Scientist: Which surface of the target, a PIN domain-containing protein from Bacteroidota, does this 82-residue minibinder cover?

Target: MNNIIVDSGFWYALYDQRDQYHSEANELAEYLEMGNIVMPFPTLYESINTRFTRRVDWMKEFERLLSLTNVQLIDDAEYKDFALNHSFETTLLFNRPISLVDSVIRAMLDDNNLKIDYLLSFNVGDFIDICQRRNIAIMK

Starting binder: HRETSYERRIRERWRRAERVFRRITSPGSSEEEDFEIAYNDPEFNEALDELMEAYGGPPDISEEARRQILRNVVRYLRELRQ

Folding the sequences together gives this model.
Amino acid sequence: MNNIIVDSGFWYALYDQRDQYHSEANELAEYLEMGNIVMPFPTLYESINTRFTRRVDWMKEFERLLSLTNVQLIDDAEYKDFALNHSFETTLLFNRPISLVDSVIRAMLDDNNLKIDYLLSFNVGDFIDICQRRNIAIMK
Amino acid sequence: HRETSYERRIRERWRRAERVFRRITSPGSSEEEDFEIAYNDPEFNEALDELMEAYGGPPDISEEARRQILRNVVRYLRELRQ
Repeated sequence: MNNIIVDSGFWYALYDQRDQYHSEANELAEYLEMGNIVMPFPTLYESINTRFTRRVDWMKEFERLLSLTNVQLIDDAEYKDFALNHSFETTLLFNRPISLVDSVIRAMLDDNNLKIDYLLSFNVGDFIDICQRRNIAIMK
Repeated sequence: HRETSYERRIRERWRRAERVFRRITSPGSSEEEDFEIAYNDPEFNEALDELMEAYGGPPDISEEARRQILRNVVRYLRELRQ
């Protein structure tokens, strides 16, 4: 079936009614039932931060999501060295600040072994170049 | 760890940029001399465009921003030349 990478911003948009993308995230959530959700483990560090943990209802729902059989966490061990250098290079040489987590996602999107079909993200500018090259559709 | 196609693309584009830079500059030249030579070299500018595209930079950057990126890359390549 389709493999979907989801960034941490989507989860915030989905659970936080005040998020500017809340309505869009709710509409897109129905498509997640039709695919395999591929979650880079580093996105959990961004998602489950102190603010998120203060919302027990968000934590309960996220725990349920992570236990679903169509959700898999993937380790970033093989991408770490590249992503670290990439984040410094984009920021310091090319005037494009890209976070370490986003650099991991960029590497995973281009990994033939993961065969990613969709990216679910509201931060199109950080990923559009790779997604276009790889024929990955950005769901926003 | 296996190199992804993205990692290969970046490595190959840096290799081209370094090759062109070494061809158009001298080991004893100053940073400002190297910047002026690179700024005016058509093949180096093509290599820089490929690097910028690989890192997904904004499509419409100012001339000032592009000059700064070129200077950053020249400094980096000078350090590799040592």

Colleague: A mostly helical face. The binder's helix 1 lies against the target's F82, H86 and D110, while helices 3 and 4 gather around its L93 and F94. Every structure and outcome here is computed, not measured.

Scientist: Take S5D+G57V. The binder's S5, in helix 1, hydrogen-bonds to the target's D110, and loop residue G57 grazes the target's R96. Is the prediction stronger binder, weaker binder or no change?

Colleague: Stronger binder, so both replacements enter the running best. D5 hydrogen-bonds to the target's N112 and forms a salt bridge with R134, while V57 rests against F94. Either the charge pair or the added nonpolar contact could be responsible.

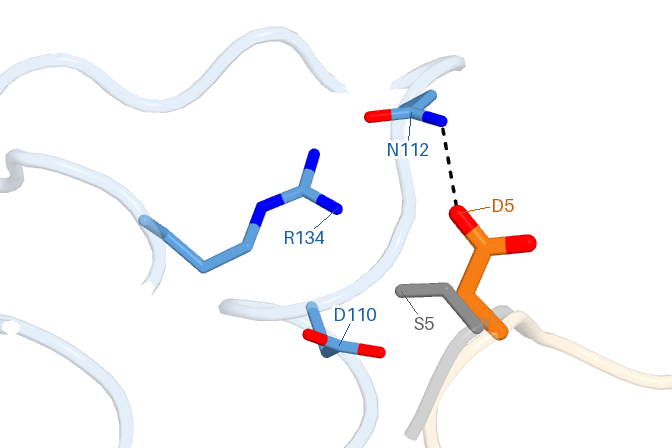
S5D beside the target's D110, N112 and R134, with the old side chain gray, the new one orange and target residues blue. Dashes in these pictures mark polar contacts in a single prediction; only those that persist from model to model count as bonds in the text.

Scientist: In R9Q+Y55H, helix 1's R9 pairs with the target's D110 but lies near R133, a like charge. Helix 3's Y55 contacts the target's H86, E89, T90, F94 and R96. Does predicted binding improve, suffer or hold?

Colleague: It likely holds, and the running best stays. Q9 gives up both the attraction and the repulsion, which may cancel. H55 still offers a ring to T90 and F94 and a hydrogen bond to E89.

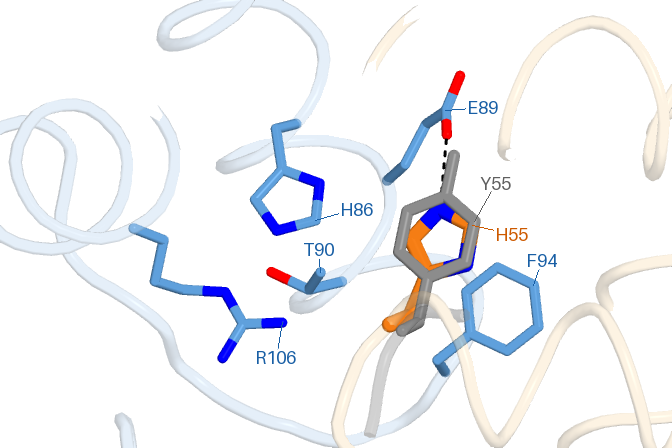
Y55H with the target's H86, E89, T90, F94 and R106.

Scientist: The binder's E7, in helix 1, leans on the target's F82. Is E7K likely to strengthen binding?

Colleague: No, it probably weakens it greatly. The binder docks differently, and K7 finds no lasting partner. A long, positive side chain may be unwelcome here.

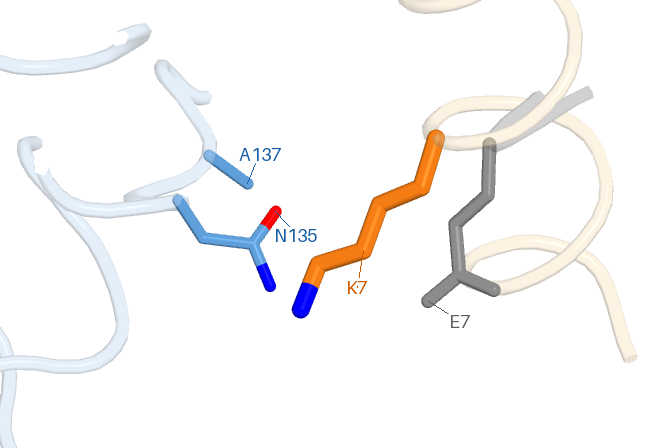
E7K near the target's N135 and A137, with the old binder laid onto the new pose.

Scientist: Would V57W, where the binder's loop meets the target's F94, be a predicted gain or loss?

Colleague: Neither, so valine stays. W57 keeps that contact and hydrogen-bonds to F94's backbone, but the binder's G56 loses its backbone bond to R96, perhaps an even trade.

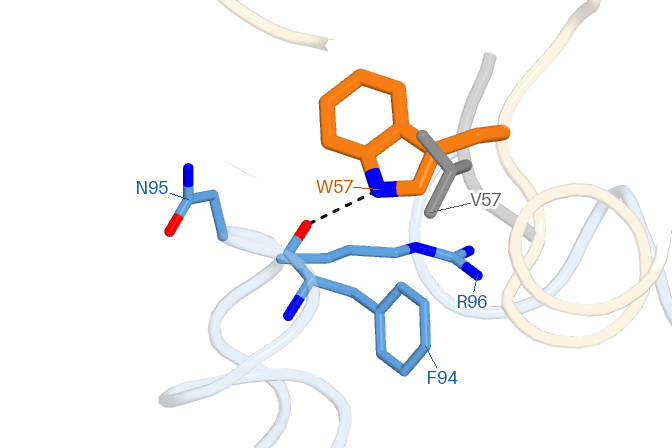
V57W with the target's F94, N95 and R96.

Scientist: Helix 4's A65 only brushes the target's N95. Should A65F bind worse than the running best?

Colleague: Yes, it is predicted to be worse. F65 hardly reaches N95 either, so the ring seems to add bulk without useful burial. Elsewhere, the binder's Q68 gains a hydrogen bond to N95 and R9 loses its salt bridge, but the contacts leave the cause unclear.

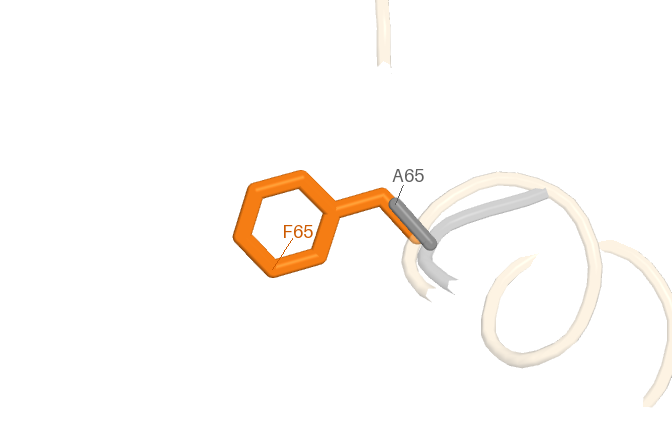
A65F, with no target residue close enough to be drawn.

Scientist: How would binding shift with Y55R+Q68N? The binder's Y55 hydrogen-bonds to the target's E89 beside F94, and helix 4's Q68 skims N95.

Colleague: It would likely weaken sharply. R55 keeps the tyrosine's neighbors and forms a salt bridge with E89, while N68 has no stable contact. The binder's R2 and R9 lose their salt bridges. Arginine may be a poor substitute for a ring, though the two replacements can't be separated.

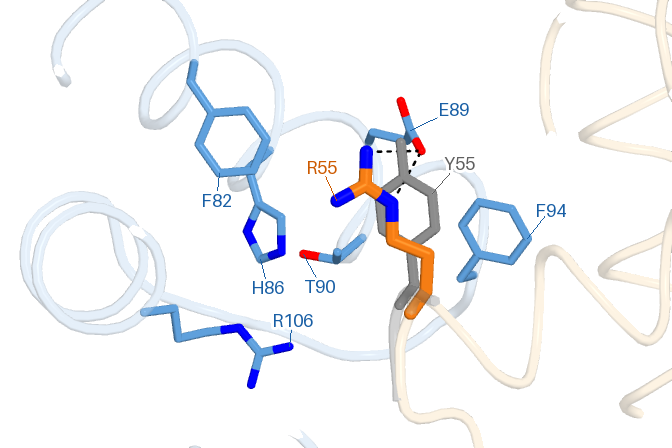
Y55R among the target's F82, H86, E89, T90, F94 and R106.

Scientist: D5L+A65N changes the binder's D5, which engages the target's N112 and R134, and A65, at the edge of N95. Stronger, weaker or unchanged in the prediction?

Colleague: Unchanged, and neither is kept. L5 loses those polar bonds, while N65 hydrogen-bonds to N95. One may offset the other, or D5's bonds may matter little.

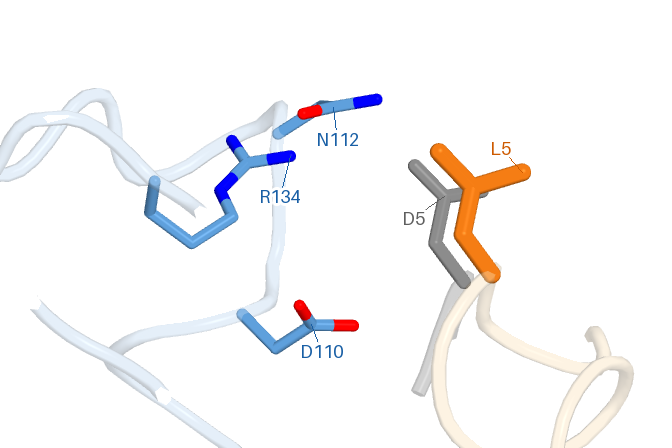
D5L with the target's D110, N112 and R134.

Scientist: R2H+T4Y alters the binder's opening loop, where R2 pairs with the target's D111 and T4 touches Y79 and D111. Would you estimate that it improves, impairs or maintains binding?

Colleague: It likely maintains it, so we keep the running best. H2 hydrogen-bonds to D111, and Y4 adds a bond to E78's backbone. Those may just compensate for the salt bridges lost from the binder's R2 and R9.

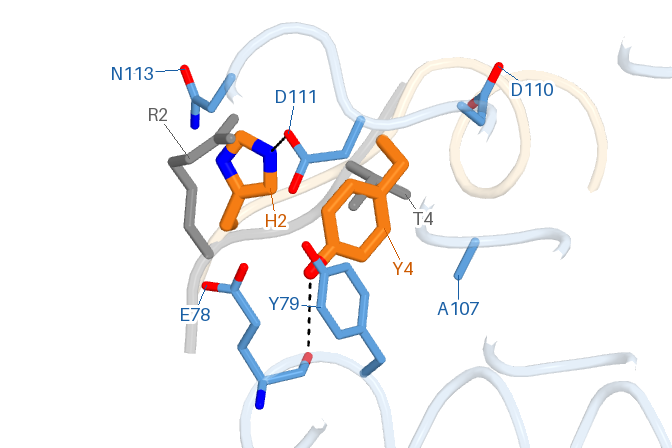
T4Y and R2H with the target's E78, Y79, A107, D110, D111 and N113.

Scientist: And T4H alone, replacing that same threonine against the target's Y79 and D111? Is it likely to strengthen binding?

Colleague: Yes, likely, and H4 joins the running best. It lies against E78 and Y79 and hydrogen-bonds to E78's backbone, while the binder's D5 gains a bond to N112's backbone. A polar ring seems to suit this spot, though tyrosine brought no net gain alongside R2H.

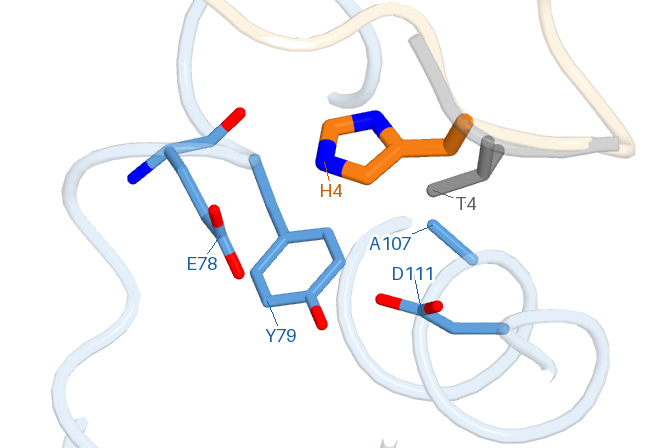
T4H with the target's E78, Y79, A107 and D111.

Scientist: The binder's Q68 has only a glancing contact with the target's N95. Is Q68R an expected gain or loss?

Colleague: Neither, and it is left out. R68 remains just as marginal, presumably too peripheral for its charge to matter.

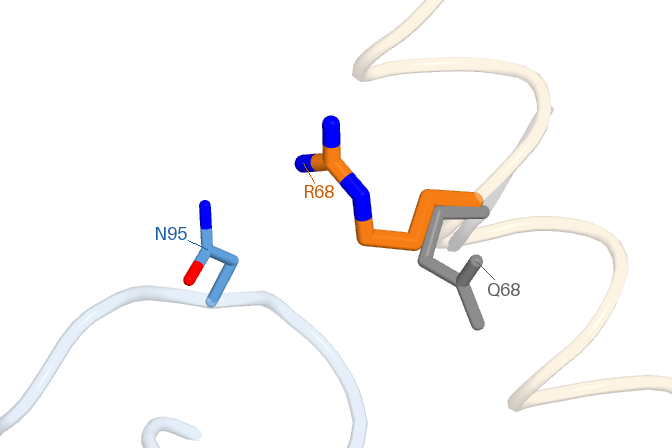
Q68R beside the target's N95.

Scientist: Y55T replaces the binder's ring lying among the target's H86, E89, T90 and F94. Should it bind worse than the running best?

Colleague: Yes, far worse by prediction, with no reliable placement of the binder. Threonine is probably too short to fill that space or reach E89.

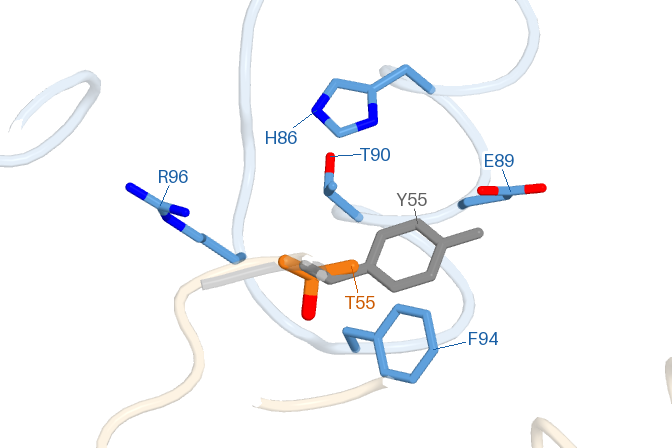
Y55T with the target's H86, E89, T90, F94 and R96.

Scientist: Helix 4's Y76 rests on the target's L93. How would binding shift with Y76M?

Colleague: It would likely weaken a great deal, and the docking becomes uncertain. Flexible methionine may fail to cover L93, or to brace the binder, as a rigid ring does.

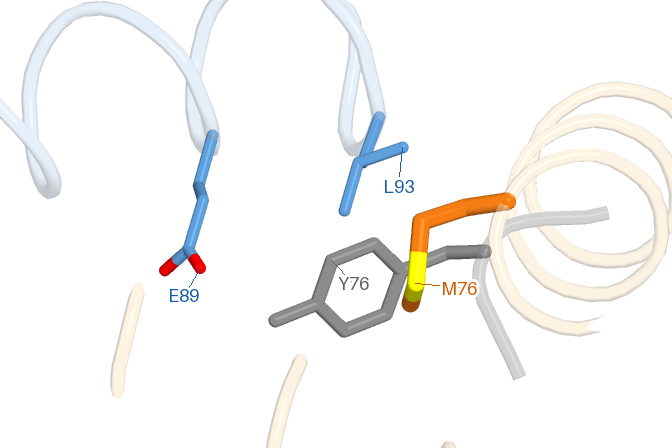
Y76M with the target's E89 and L93.

Scientist: E7A+I10R changes two helix 1 residues that both touch the target's F82. Which bin does the prediction fall in: stronger, weaker or no change?

Colleague: Weaker, by a wide margin. A7 makes no lasting contact, and R10 leaves F82 for a salt bridge with E89. The new charge pair apparently can't make up for uncovering the aromatic ring.

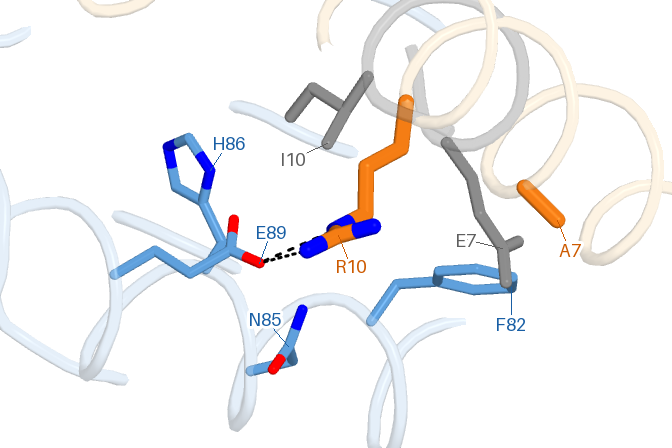
I10R and E7A with the target's F82, N85, H86 and E89.

Scientist: In E7L+Y55F, the binder's E7 starts against the target's F82, and Y55 starts bonded to E89. Is binding expected to improve, suffer or hold?

Colleague: It likely suffers badly. L7 moves to the target's L84, and F55 to N85, F88, E89 and L93. Losing the hydroxyl could explain the slippage, but so could the leucine. So far, only tyrosine and histidine, rings able to hydrogen-bond to E89, have held up at position 55.

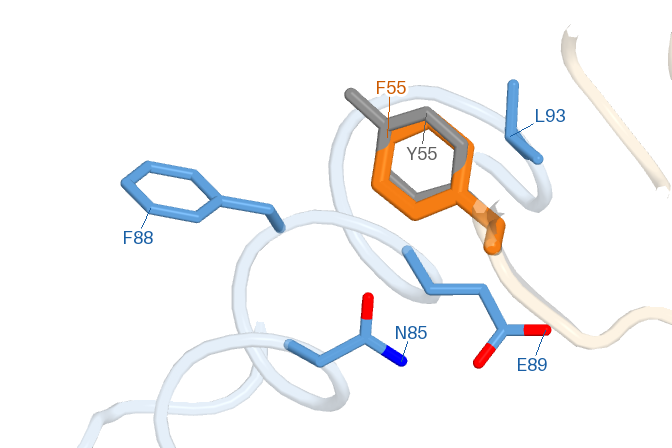
Y55F near the target's N85, F88, E89 and L93, with the old binder laid onto the new pose.

Scientist: E7A+R15E replaces the binder's E7, on the target's F82, and helix 1's R15, which has no regular target contact. Is it likely to strengthen binding?

Colleague: Yes, likely, and both enter the running best. A7 touches F82, the binder's Y6 gains contact with A107, and E15 stays off the interface. A small residue may let helix 1 settle closer, though E15 could act indirectly. Since A7 works here, I10R becomes the likelier culprit in the earlier pair.

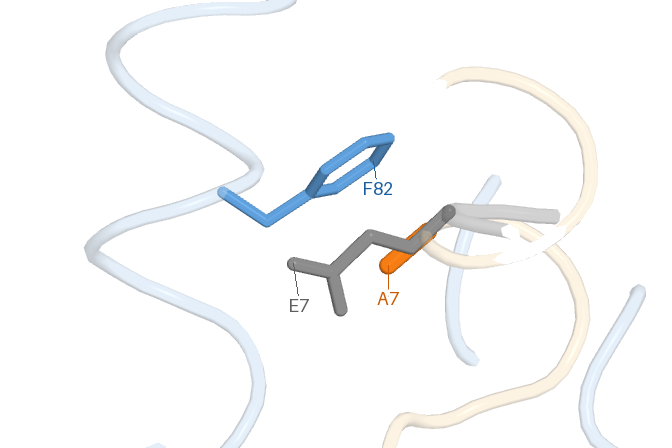
E7A against the target's F82.

Scientist: The binder's H4 now lies on the target's Y79 and F82, while helix 2's D34 has no steady partner on the target. Is H4T+D34S a predicted gain or loss?

Colleague: A loss. T4 keeps Y79 but loses F82, the binder's Y6 leaves A107, and S34 remains off the interface. The earlier T4H result points to the missing histidine as the probable cause.

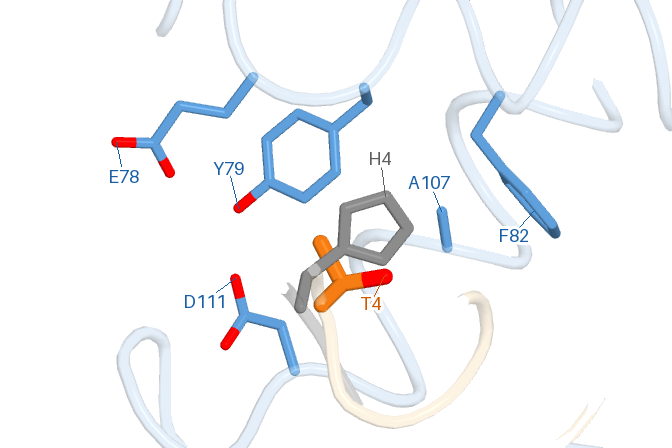
H4T with the target's E78, Y79, F82, A107 and D111.

Scientist: Helix 1's Y6 nestles among the target's F82, H86, R106, A107, D110 and I130, with hydrogen bonds to H86 and R106. Should Y6F bind worse than the running best?

Colleague: Yes, it is predicted to be much worse. F6 keeps most of the packing but loses R106, A107 and both of those hydrogen bonds. The hydroxyl probably satisfies polar groups within this pocket.

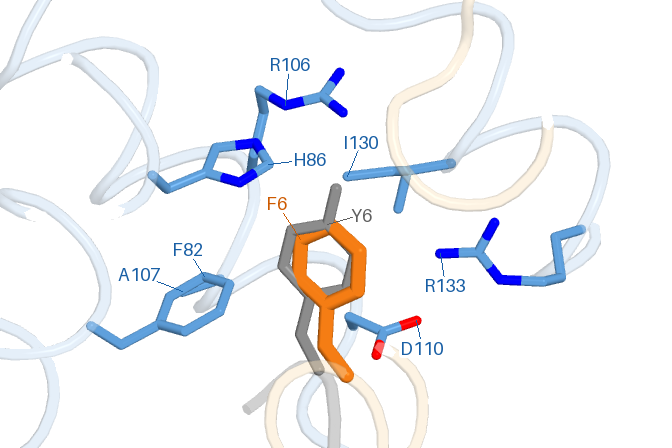
Y6F among the target's F82, H86, R106, A107, D110, I130 and R133.

Scientist: How would binding shift with Y6Q, putting an amide where that tyrosine meets the target's H86 and R106?

Colleague: It would likely weaken severely. The binder adopts another pose, with Q6 merely grazing the target's I138. The pocket seems to need both ring and hydroxyl.

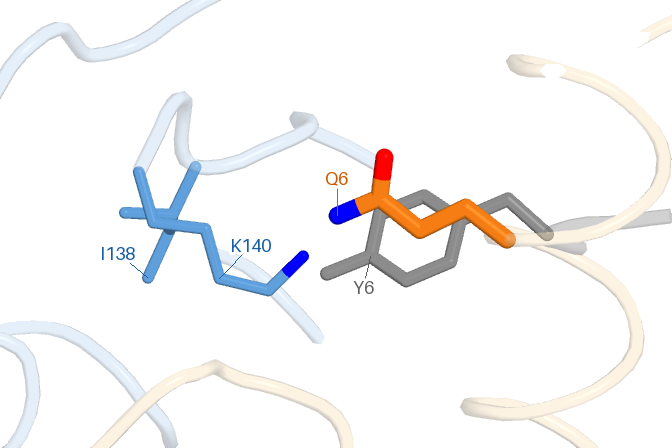
Y6Q near the target's I138 and K140, with the old binder laid onto the new pose.

Scientist: In I10M+E53F, the binder's I10 sits on the target's F82, and helix 3's E53 forms a salt bridge with R133. Is the prediction stronger, weaker or no change?

Colleague: Far weaker. M10 still touches F82, and F53 lies against R133 with a backbone hydrogen bond, but that salt bridge is gone, as is the one from the binder's R2. Lost charge pairing or a poorer fit from methionine could each contribute.

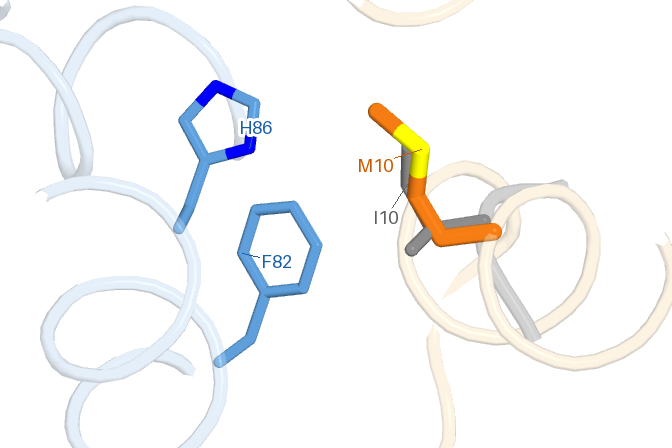
I10M with the target's F82 and H86.

Scientist: Which design comes out best overall?

Colleague: The one carrying T4H+S5D+E7A+R15E+G57V, predicted to bind far better than the start, with a confidently modelled interface.

Final binder: HREHDYARRIRERWERAERVFRRITSPGSSEEEDFEIAYNDPEFNEALDELMEAYGVPPDISEEARRQILRNVVRYLRELRQ

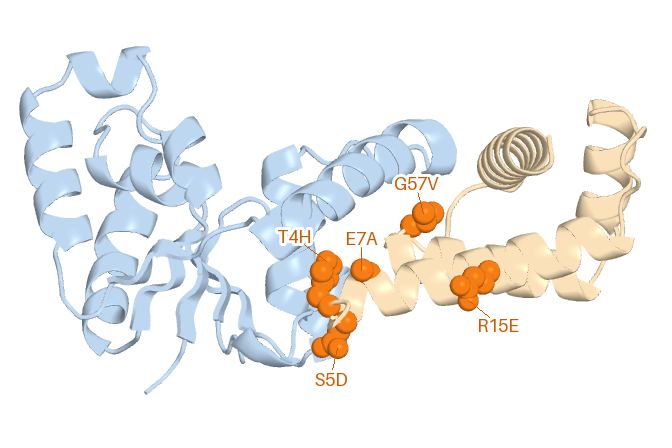
The final complex, with the target pale blue, the binder pale orange and side chains that differ from the start as orange spheres.

Scientist: So what does this target want from a binder?

Colleague: The predictions favor three tyrosines on the binder: Y6 bonded to the target's H86 and R106, Y55 bonded to E89, and Y76 covering L93. Histidine may also serve at 55.

They also favor covering the target's two exposed phenylalanines. F82 is met by the binder's H4 ring, small A7 and nonpolar I10, and F94 by W14, L51, M52, V57, I69 and V73. Around these, the best design pairs its R2, D5, R9 and E53 with the target's D111, R134, D110 and R133, respectively, although no design tests those salt bridges singly.

The predictions argue against removing the tyrosine rings or Y6's hydroxyl, and against lysine at 7 or a bulky ring at 65. From paired replacements, they more tentatively discourage arginine at 10 or 55, even where it makes a new salt bridge.